# Fitting a nanobody to a Paraburkholderia carrier domain

A leucine on a target helix lies at the heart of this site, where framework and loop side chains of the starting nanobody gather around it. The target is a carrier domain-containing protein from Paraburkholderia.

Target sequence: MTDFAVSIPVFTEQKGKRHTMRERIIKIIWSAIDRENDLRDTPIDVSAGEDTQLYGLNGQVDSLGLVSLVVEVESEIERKLGASVTLVSDRAMSARRSPFATIASLADYALSLTSEVTGV

Starting nanobody: QVQLVESGGGLVQAGGSLRLSCAASGYTSSILVTGWYRQAPGKERELVAGILSKGSFTYYADSVKGRFTISRDNAKNTVYLQMNSLKPEDTAVYYCAAYSYSGTLSLYWGQGTQVTVSS

All structures and binding effects here are computed predictions, not measurements. Residues are numbered sequentially along each chain, not by an antibody scheme.

That leucine is the target's Leu64, initially met by the binder's Val33, Tyr37, Leu47 and Tyr99. Around it, the target offers nonpolar Val67, Val71 and Met93 and acidic Glu36, Asp62, Glu72 and Asp90. Each variant is made from, and compared with, the current lead, meaning the best nanobody so far.

## 1. Ser106Arg

If we make Ser106Arg in CDR3, do we lose affinity? Yes, predicted affinity falls. Both serine and arginine merely graze the target's Leu39, so the longer side chain adds no contact, while the binder's Tyr101 loses its hydrogen bond to target Glu76. The starting design remains the current lead.

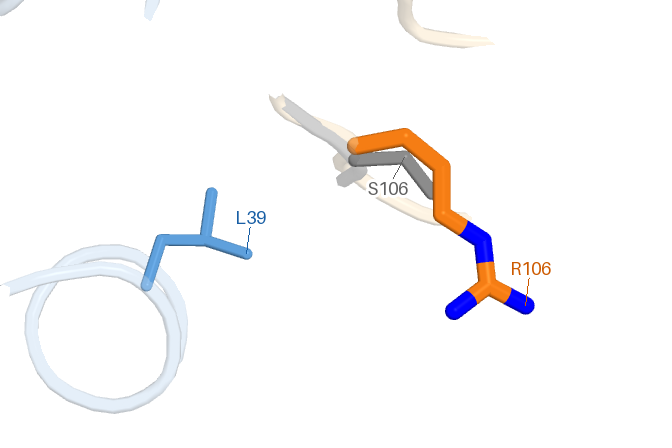
Ser106Arg beside target Leu39, with the old side chain gray, the new one orange and the target's residues blue. Each close-up shows one of several predicted models, with close polar atoms joined by dashes; the text goes by what most predictions agree on, which may be fewer bonds.

## 2. Gly50Phe/Phe57Asn

Give a verdict on Gly50Phe/Phe57Asn in CDR2: tighter, looser or the same binding? Far looser, by prediction, with no reliable bound arrangement. In the current lead, Gly50 brushes target Leu64, and Phe57 rests on target Met93 while its backbone hydrogen-bonds to Asp90. A ring replacing glycine may crowd the interface, but the two mutations cannot be separated.

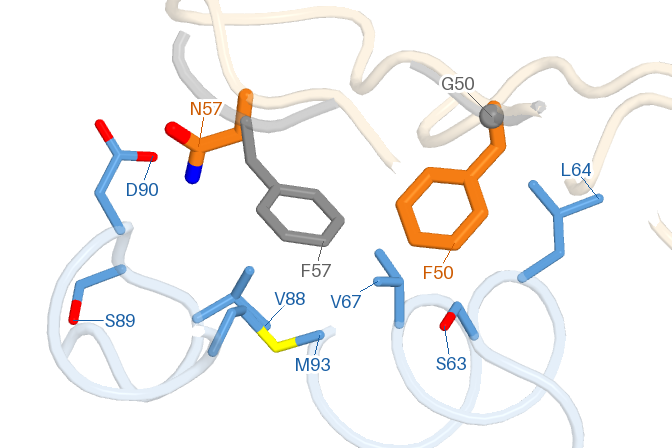
Gly50Phe/Phe57Asn laid onto the earlier pose, near target Leu64, Asp90 and Met93.

## 3. Leu52Tyr

Would Leu52Tyr in CDR2 disrupt binding to the target? No, modelled binding looks undisturbed. Tyrosine keeps leucine's contact with target Val67 and also reaches Val88. There seems to be room for a ring, but the added contact brings no clear benefit, and leucine stays.

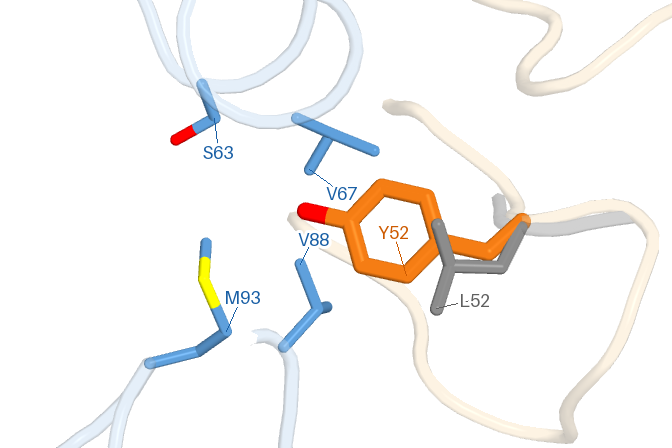
Leu52Tyr with target Val67 and Val88.

## 4. Gly35Ala/Phe57Tyr

Gly35Ala/Phe57Tyr, in CDR1 and CDR2, binds better than the current lead: agree or disagree? Disagree; it is predicted to bind far worse, and cannot be placed with confidence. Gly35 lies just within reach of target Leu64, and Phe57 lies against target Met93. The additions are only a methyl and a hydroxyl, which suggests that at least one position has little tolerance.

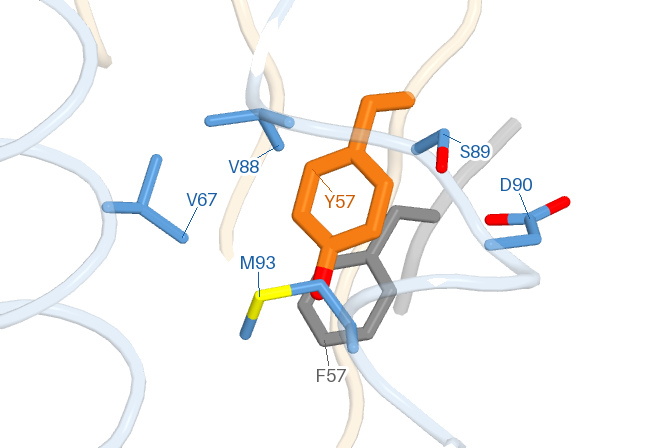
Phe57Tyr near target Val67, Asp90 and Met93.

## 5. Ser56His/Tyr101Asn

If we make Ser56His/Tyr101Asn, in CDR2 and CDR3, do we lose affinity? No, computed affinity is about the same. His56 gives up serine's hydrogen bond to target Asp90. Asn101 hydrogen-bonds to target Glu72, replacing tyrosine's packing on Glu72 and Ser75 and its bond to Glu76. The binder's Leu32 also leaves target Val71. The contacts do not explain why these losses cost so little. Neither mutation is kept.

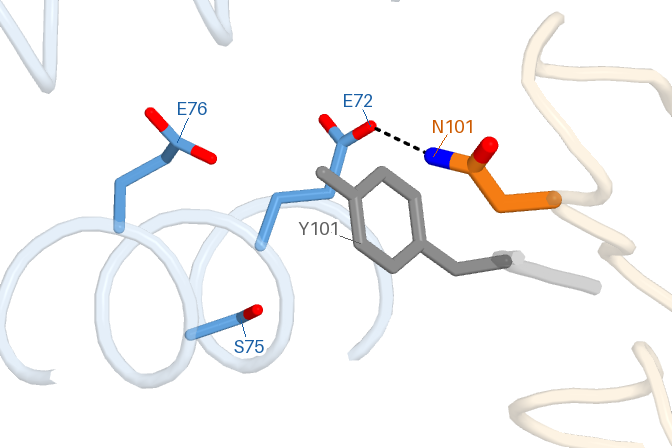
Tyr101Asn facing target Glu72, Ser75 and Glu76.

## 6. Leu52Phe/Tyr99Phe

Is binding tighter, looser or the same with Leu52Phe/Tyr99Phe, in CDR2 and CDR3? Much looser in the prediction, which finds no dependable pose. Leu52 ordinarily touches target Val67, while Tyr99 hydrogen-bonds to target Glu36 and lies across Leu39, Leu64, Gly65 and Ser68. Since position 52 tolerates tyrosine's ring, the missing hydroxyl at 99 is the likelier cause, though it is not tested alone.

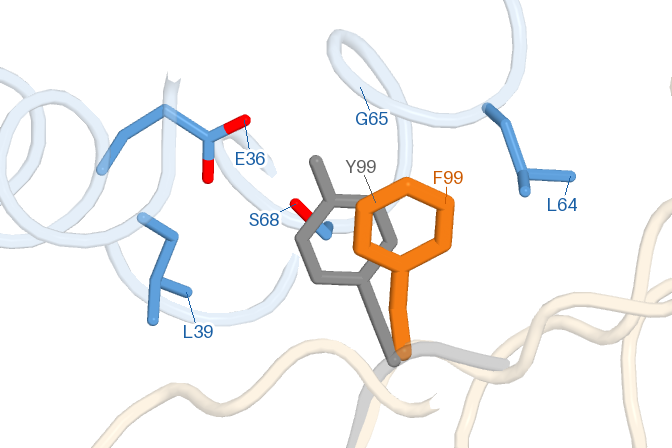
Tyr99Phe laid onto the earlier pose, among target Glu36, Leu39, Leu64 and Ser68.

## 7. Leu105Arg

Would Leu105Arg in CDR3 disrupt binding? No, it enhances predicted binding. Leucine simply leans on the target's Glu36 and Leu39. Arginine forms salt bridges with target Glu36 and Glu72, hydrogen-bonds to Ser68 and the backbone of Ala32, and touches Leu69. A long hydrogen-bond donor appears to suit this polar, acidic patch better than a hydrocarbon does. This variant becomes the current lead.

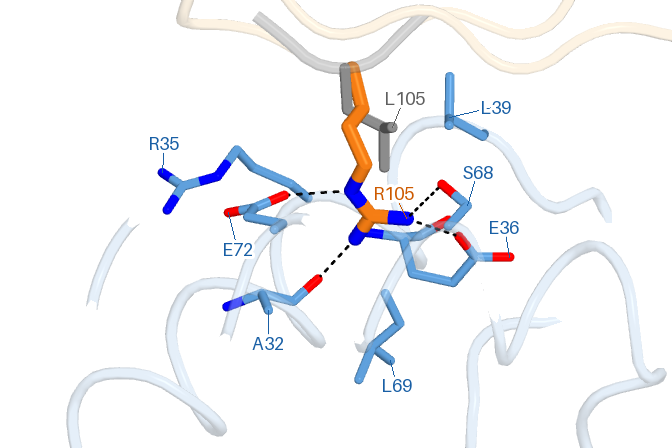
Leu105Arg among target Ala32, Glu36, Ser68 and Glu72.

## 8. Tyr99Gln/Arg105Pro

Tyr99Gln/Arg105Pro in CDR3 improves on the current lead: agree or disagree? Disagree; its modelled binding is worse. Gln99 touches target Leu64 and hydrogen-bonds to Ser68, but lacks tyrosine's bond to Glu36. Pro105 meets target Arg35, Leu39 and Glu72 without arginine's salt bridges or hydrogen bonds. Releasing Glu36 at both positions may outweigh the bonds that CDR2 regains to target Asp90.

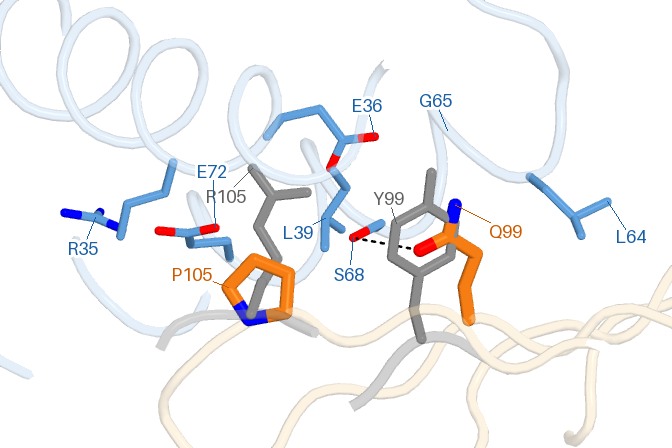
Tyr99Gln/Arg105Pro with target Glu36, Leu64, Ser68 and Glu72.

## 9. Ser56Asn/Thr58Ile

Do we lose affinity by making Ser56Asn/Thr58Ile in CDR2? No, we are predicted to gain it. In the current lead, Ser56 no longer holds the target steadily, whereas Asn56 hydrogen-bonds to target Asp90 through both side chain and backbone. Ile58 loses threonine's faint contact with that aspartate. The binder's Tyr101 shifts from target Glu72 and Glu76 to Ser75, and its Phe57 leaves target Val67. The Asp90 bonds plausibly help, but neither mutation is isolated. Both are carried forward.

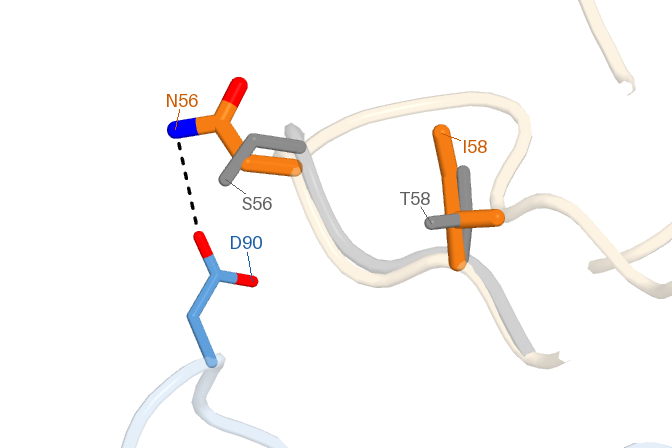
Ser56Asn/Thr58Ile beside target Asp90, with the old binder laid onto the new pose.

## 10. Leu107Val

What is the verdict on Leu107Val in CDR3: tighter, looser or the same? Looser, as computed. Leucine only skims target Leu39, and the shorter valine makes no lasting contact. Hydrogen bonds also vanish between binder Asn56 and target Asp90, and between binder Tyr99 and target Glu36, so this peripheral residue may help seat the nanobody.

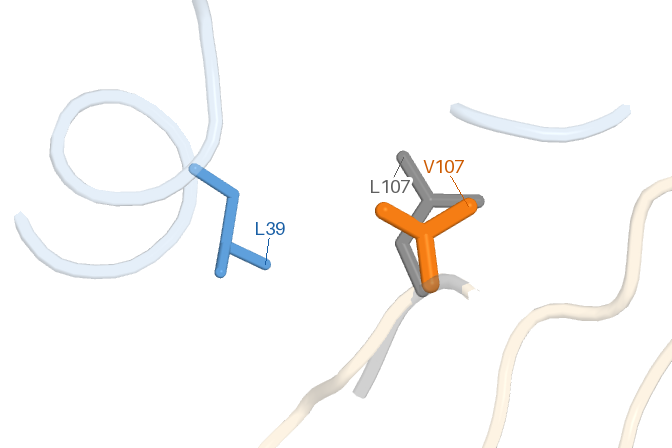
Leu107Val next to target Leu39.

## 11. Leu32Pro/Tyr59Ala

Would Leu32Pro/Tyr59Ala, in CDR1 and CDR2, disrupt binding? Yes, predicted binding is severely disrupted. Pro32 loses leucine's packing against target Val71, and Ala59 scarcely reaches target Ser63, where tyrosine rests. The binder's Asn56 also loses its bonds to target Asp90. Lost packing and proline's constraint on the backbone could both contribute.

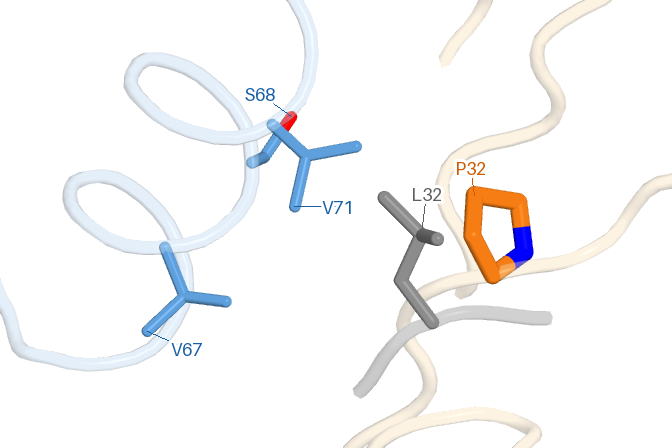
Leu32Pro opposite target Val67, Ser68 and Val71.

## 12. Arg105Phe

Arg105Phe in CDR3 makes a better binder than the current lead: agree or disagree? Disagree; expected binding is far worse, and no trustworthy pose emerges. Phenylalanine cannot reproduce arginine's salt bridges to target Glu36 and Glu72 or its hydrogen bonds to Ala32 and Ser68. A rigid, nonpolar ring probably fits poorly among these polar groups.

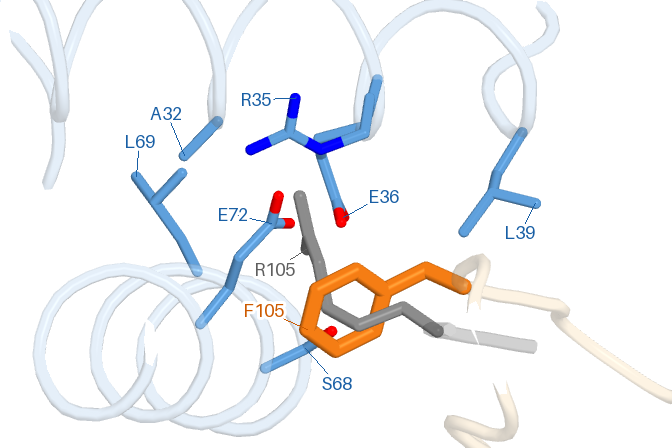
Arg105Phe amid target Ala32, Glu36, Ser68 and Glu72.

## 13. Val33His/Thr34Tyr

If we make Val33His/Thr34Tyr in CDR1, do we lose affinity? Yes, predicted affinity falls sharply, leaving the bound arrangement uncertain. Val33 nestles against target Leu64 and Val67, and Thr34 lightly touches Leu64. A larger, polar histidine may suit that hydrophobic surface badly, or the tyrosine may disturb the nanobody's own packing.

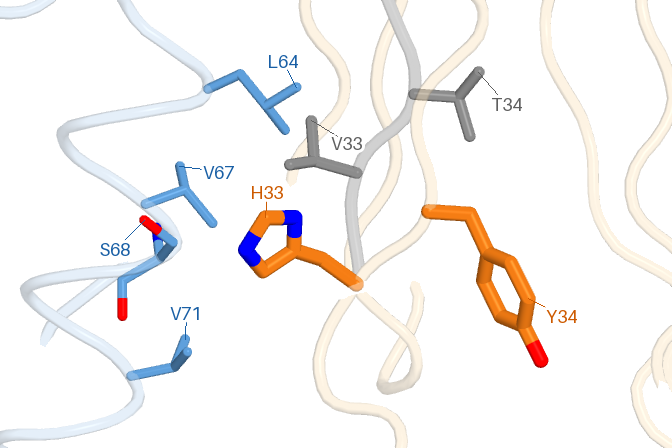
Val33His/Thr34Tyr near target Leu64 and Val67.

## 14. Ala97Tyr/Tyr99Gly

Give a verdict on Ala97Tyr/Tyr99Gly in CDR3: tighter, looser or the same? Far looser, according to a prediction that yields no convincing complex. Glycine removes the side chain that spans target Glu36, Leu39, Leu64 and Ser68, while tyrosine adds bulk where Ala97 just reaches Leu64. A cavity, a clash or both could be responsible.

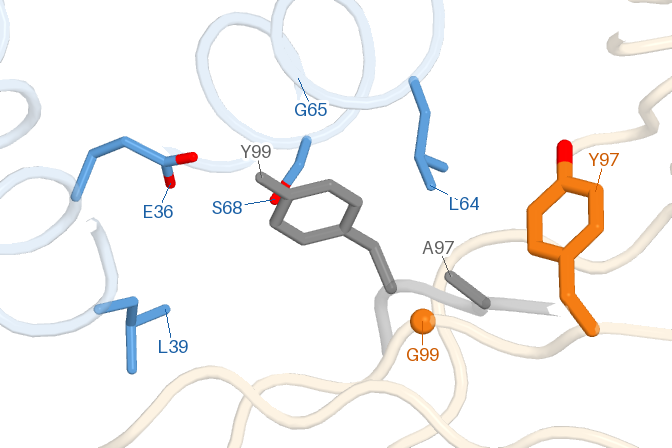
Ala97Tyr/Tyr99Gly with target Glu36, Leu39, Leu64 and Ser68.

## 15. Leu107Tyr

Would Leu107Tyr in CDR3 disrupt binding? Yes, modelled binding weakens. Where leucine hardly meets target Leu39, tyrosine packs against Leu39, Leu64 and Ser68 and hydrogen-bonds to Glu36, Ser68 and the Leu64 backbone. However, binder Tyr99 loses its Glu36 bond and Leu39 packing, and binder Leu52 leaves target Val67. The tyrosines seem to compete for one spot, so new contacts come at the expense of existing ones.

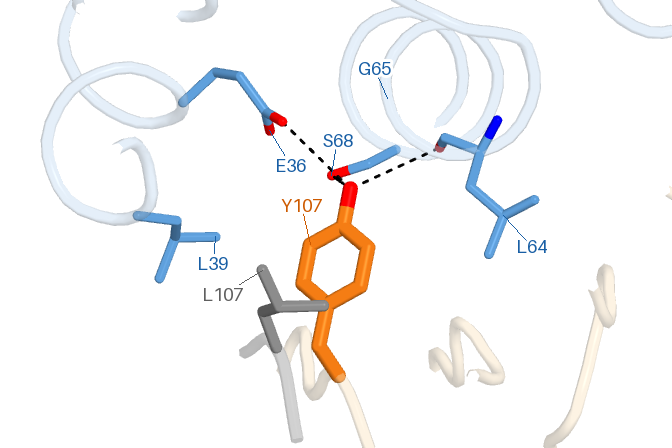
Leu107Tyr beside target Glu36, Leu39, Leu64 and Ser68.

## 16. Arg105Asn

Arg105Asn in CDR3 binds better than the current lead: agree or disagree? Disagree; the two are predicted to be about equal. Asparagine hydrogen-bonds to the side chain and backbone of target Ser68, without arginine's salt bridges to Glu36 and Glu72. Set beside leucine and phenylalanine, this suggests that position 105 rewards hydrogen bonding and does not strictly need a charge. Arginine stays.

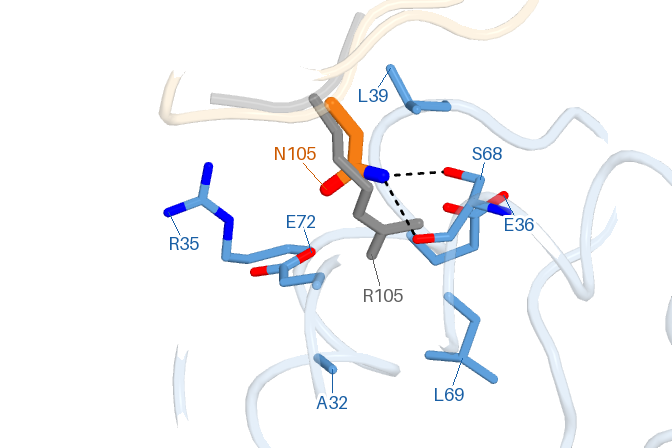
Arg105Asn with target Glu36, Ser68 and Glu72.

## 17. Tyr99Arg

If we make Tyr99Arg in CDR3, do we lose affinity? No, computed affinity rises. Arginine replaces tyrosine's hydrogen bond to target Glu36 with a salt bridge, still lies against Leu64 and Ser68, and hydrogen-bonds to Ser68. Binder Arg105 gives up its own Ser68 bond and gains contact with target Arg35, while binder Leu32 and Tyr101 pick up target Ser68 and Glu72, respectively. Arginine's stem apparently preserves the central packing while its tip complements the acid. This variant becomes the current lead.

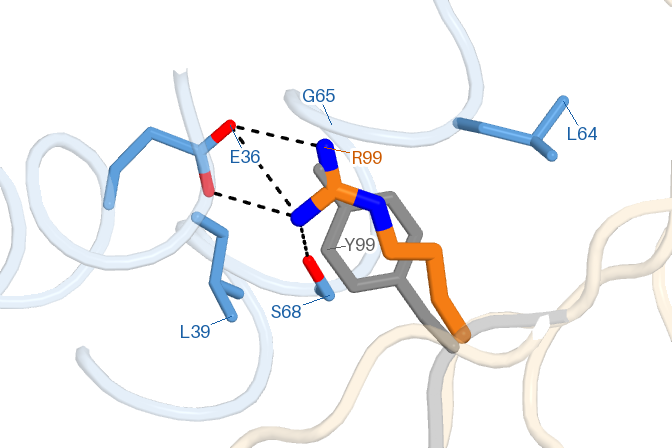
Tyr99Arg facing target Glu36, Leu64 and Ser68.

## 18. Gly50His/Phe57Asn

Does Gly50His/Phe57Asn in CDR2 give tighter, looser or the same binding? Looser, by prediction. His50 presses against target Ser63 and Leu64, where glycine has little contact, and Asn57 keeps phenylalanine's backbone bond to target Asp90 and contact with Met93. Yet binder Asn56 loses its Asp90 bonds, and binder Leu32 leaves target Ser68. Either mutation might nudge the loops out of position.

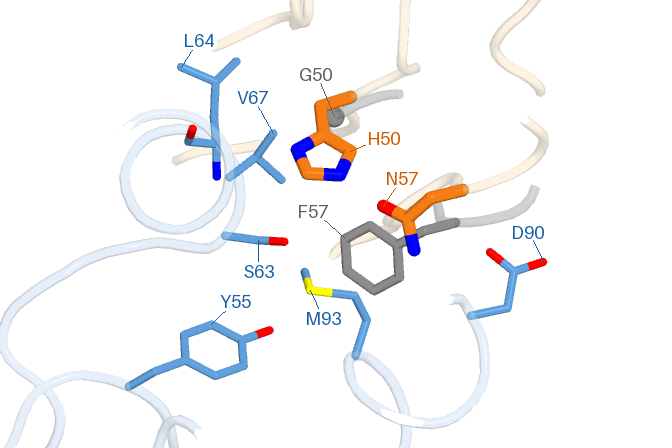
Gly50His/Phe57Asn near target Ser63, Leu64, Asp90 and Met93.

## 19. Arg99Asp

Would Arg99Asp in CDR3 disrupt binding? Yes, predicted binding is greatly weakened, with no credible pose. Arginine pairs with target Glu36 and reaches Leu64 and Ser68. Aspartate is probably too short for that packing, and its negative charge would be expected to repel Glu36.

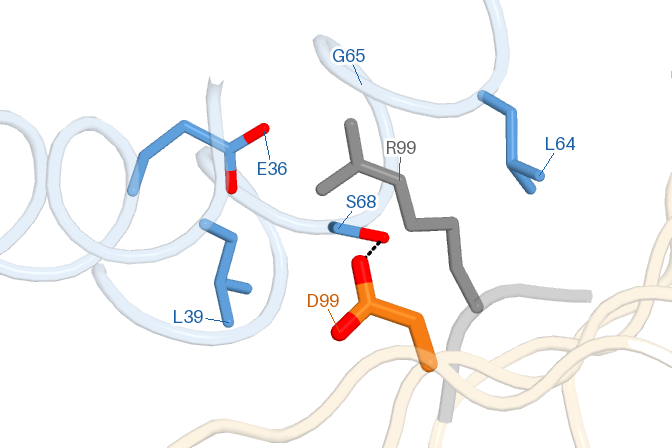
Arg99Asp opposite target Glu36, Leu64 and Ser68.

## What this target wants from a binder

The best design is variant 17, which carries Ser56Asn/Thr58Ile/Tyr99Arg/Leu105Arg. Its interface is confidently modelled, and it is predicted to bind far better than the starting nanobody.

Final sequence: QVQLVESGGGLVQAGGSLRLSCAASGYTSSILVTGWYRQAPGKERELVAGILSKGNFIYYADSVKGRFTISRDNAKNTVYLQMNSLKPEDTAVYYCAARSYSGTRSLYWGQGTQVTVSS

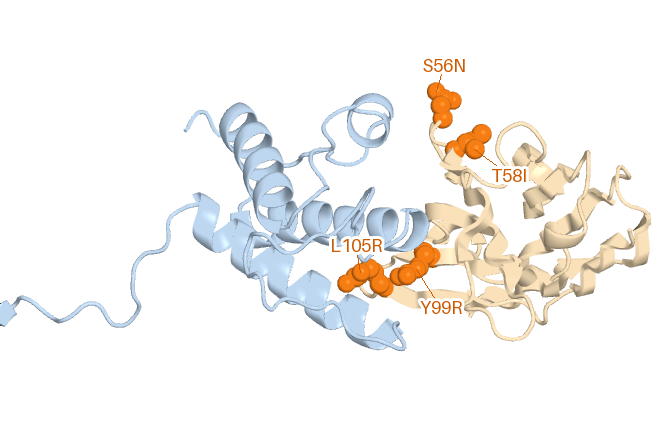
The whole final complex, with the target pale blue, the binder pale orange and side chains that differ from the start as orange spheres.

The predictions favor hydrogen-bond donors in CDR3 facing the target's Glu36, Ser68 and Glu72. Arginine is the best residue tried at binder position 99, and arginine or asparagine serves at 105. In CDR2, they favor Asn56, introduced together with Ile58, bonding to target Asp90.

They also favor keeping the nonpolar packing, with binder Leu32, Val33, Leu52 and Phe57 covering target Leu64, Val67, Val71 and Met93, although the evidence comes mostly from paired mutations and position 52 also accepts tyrosine. The binder's framework residues Tyr37 and Leu47 meet target Asp62 and Leu64 but are never varied.

The predictions argue against an acid at binder position 99, phenylalanine at 105, arginine at 106, and valine or tyrosine in place of Leu107. Variants that enlarge the binder's Gly35, Gly50 or Ala97, all near target Leu64, also fare poorly, though each carries a second mutation. Throughout, a new contact has to be weighed against those it displaces elsewhere.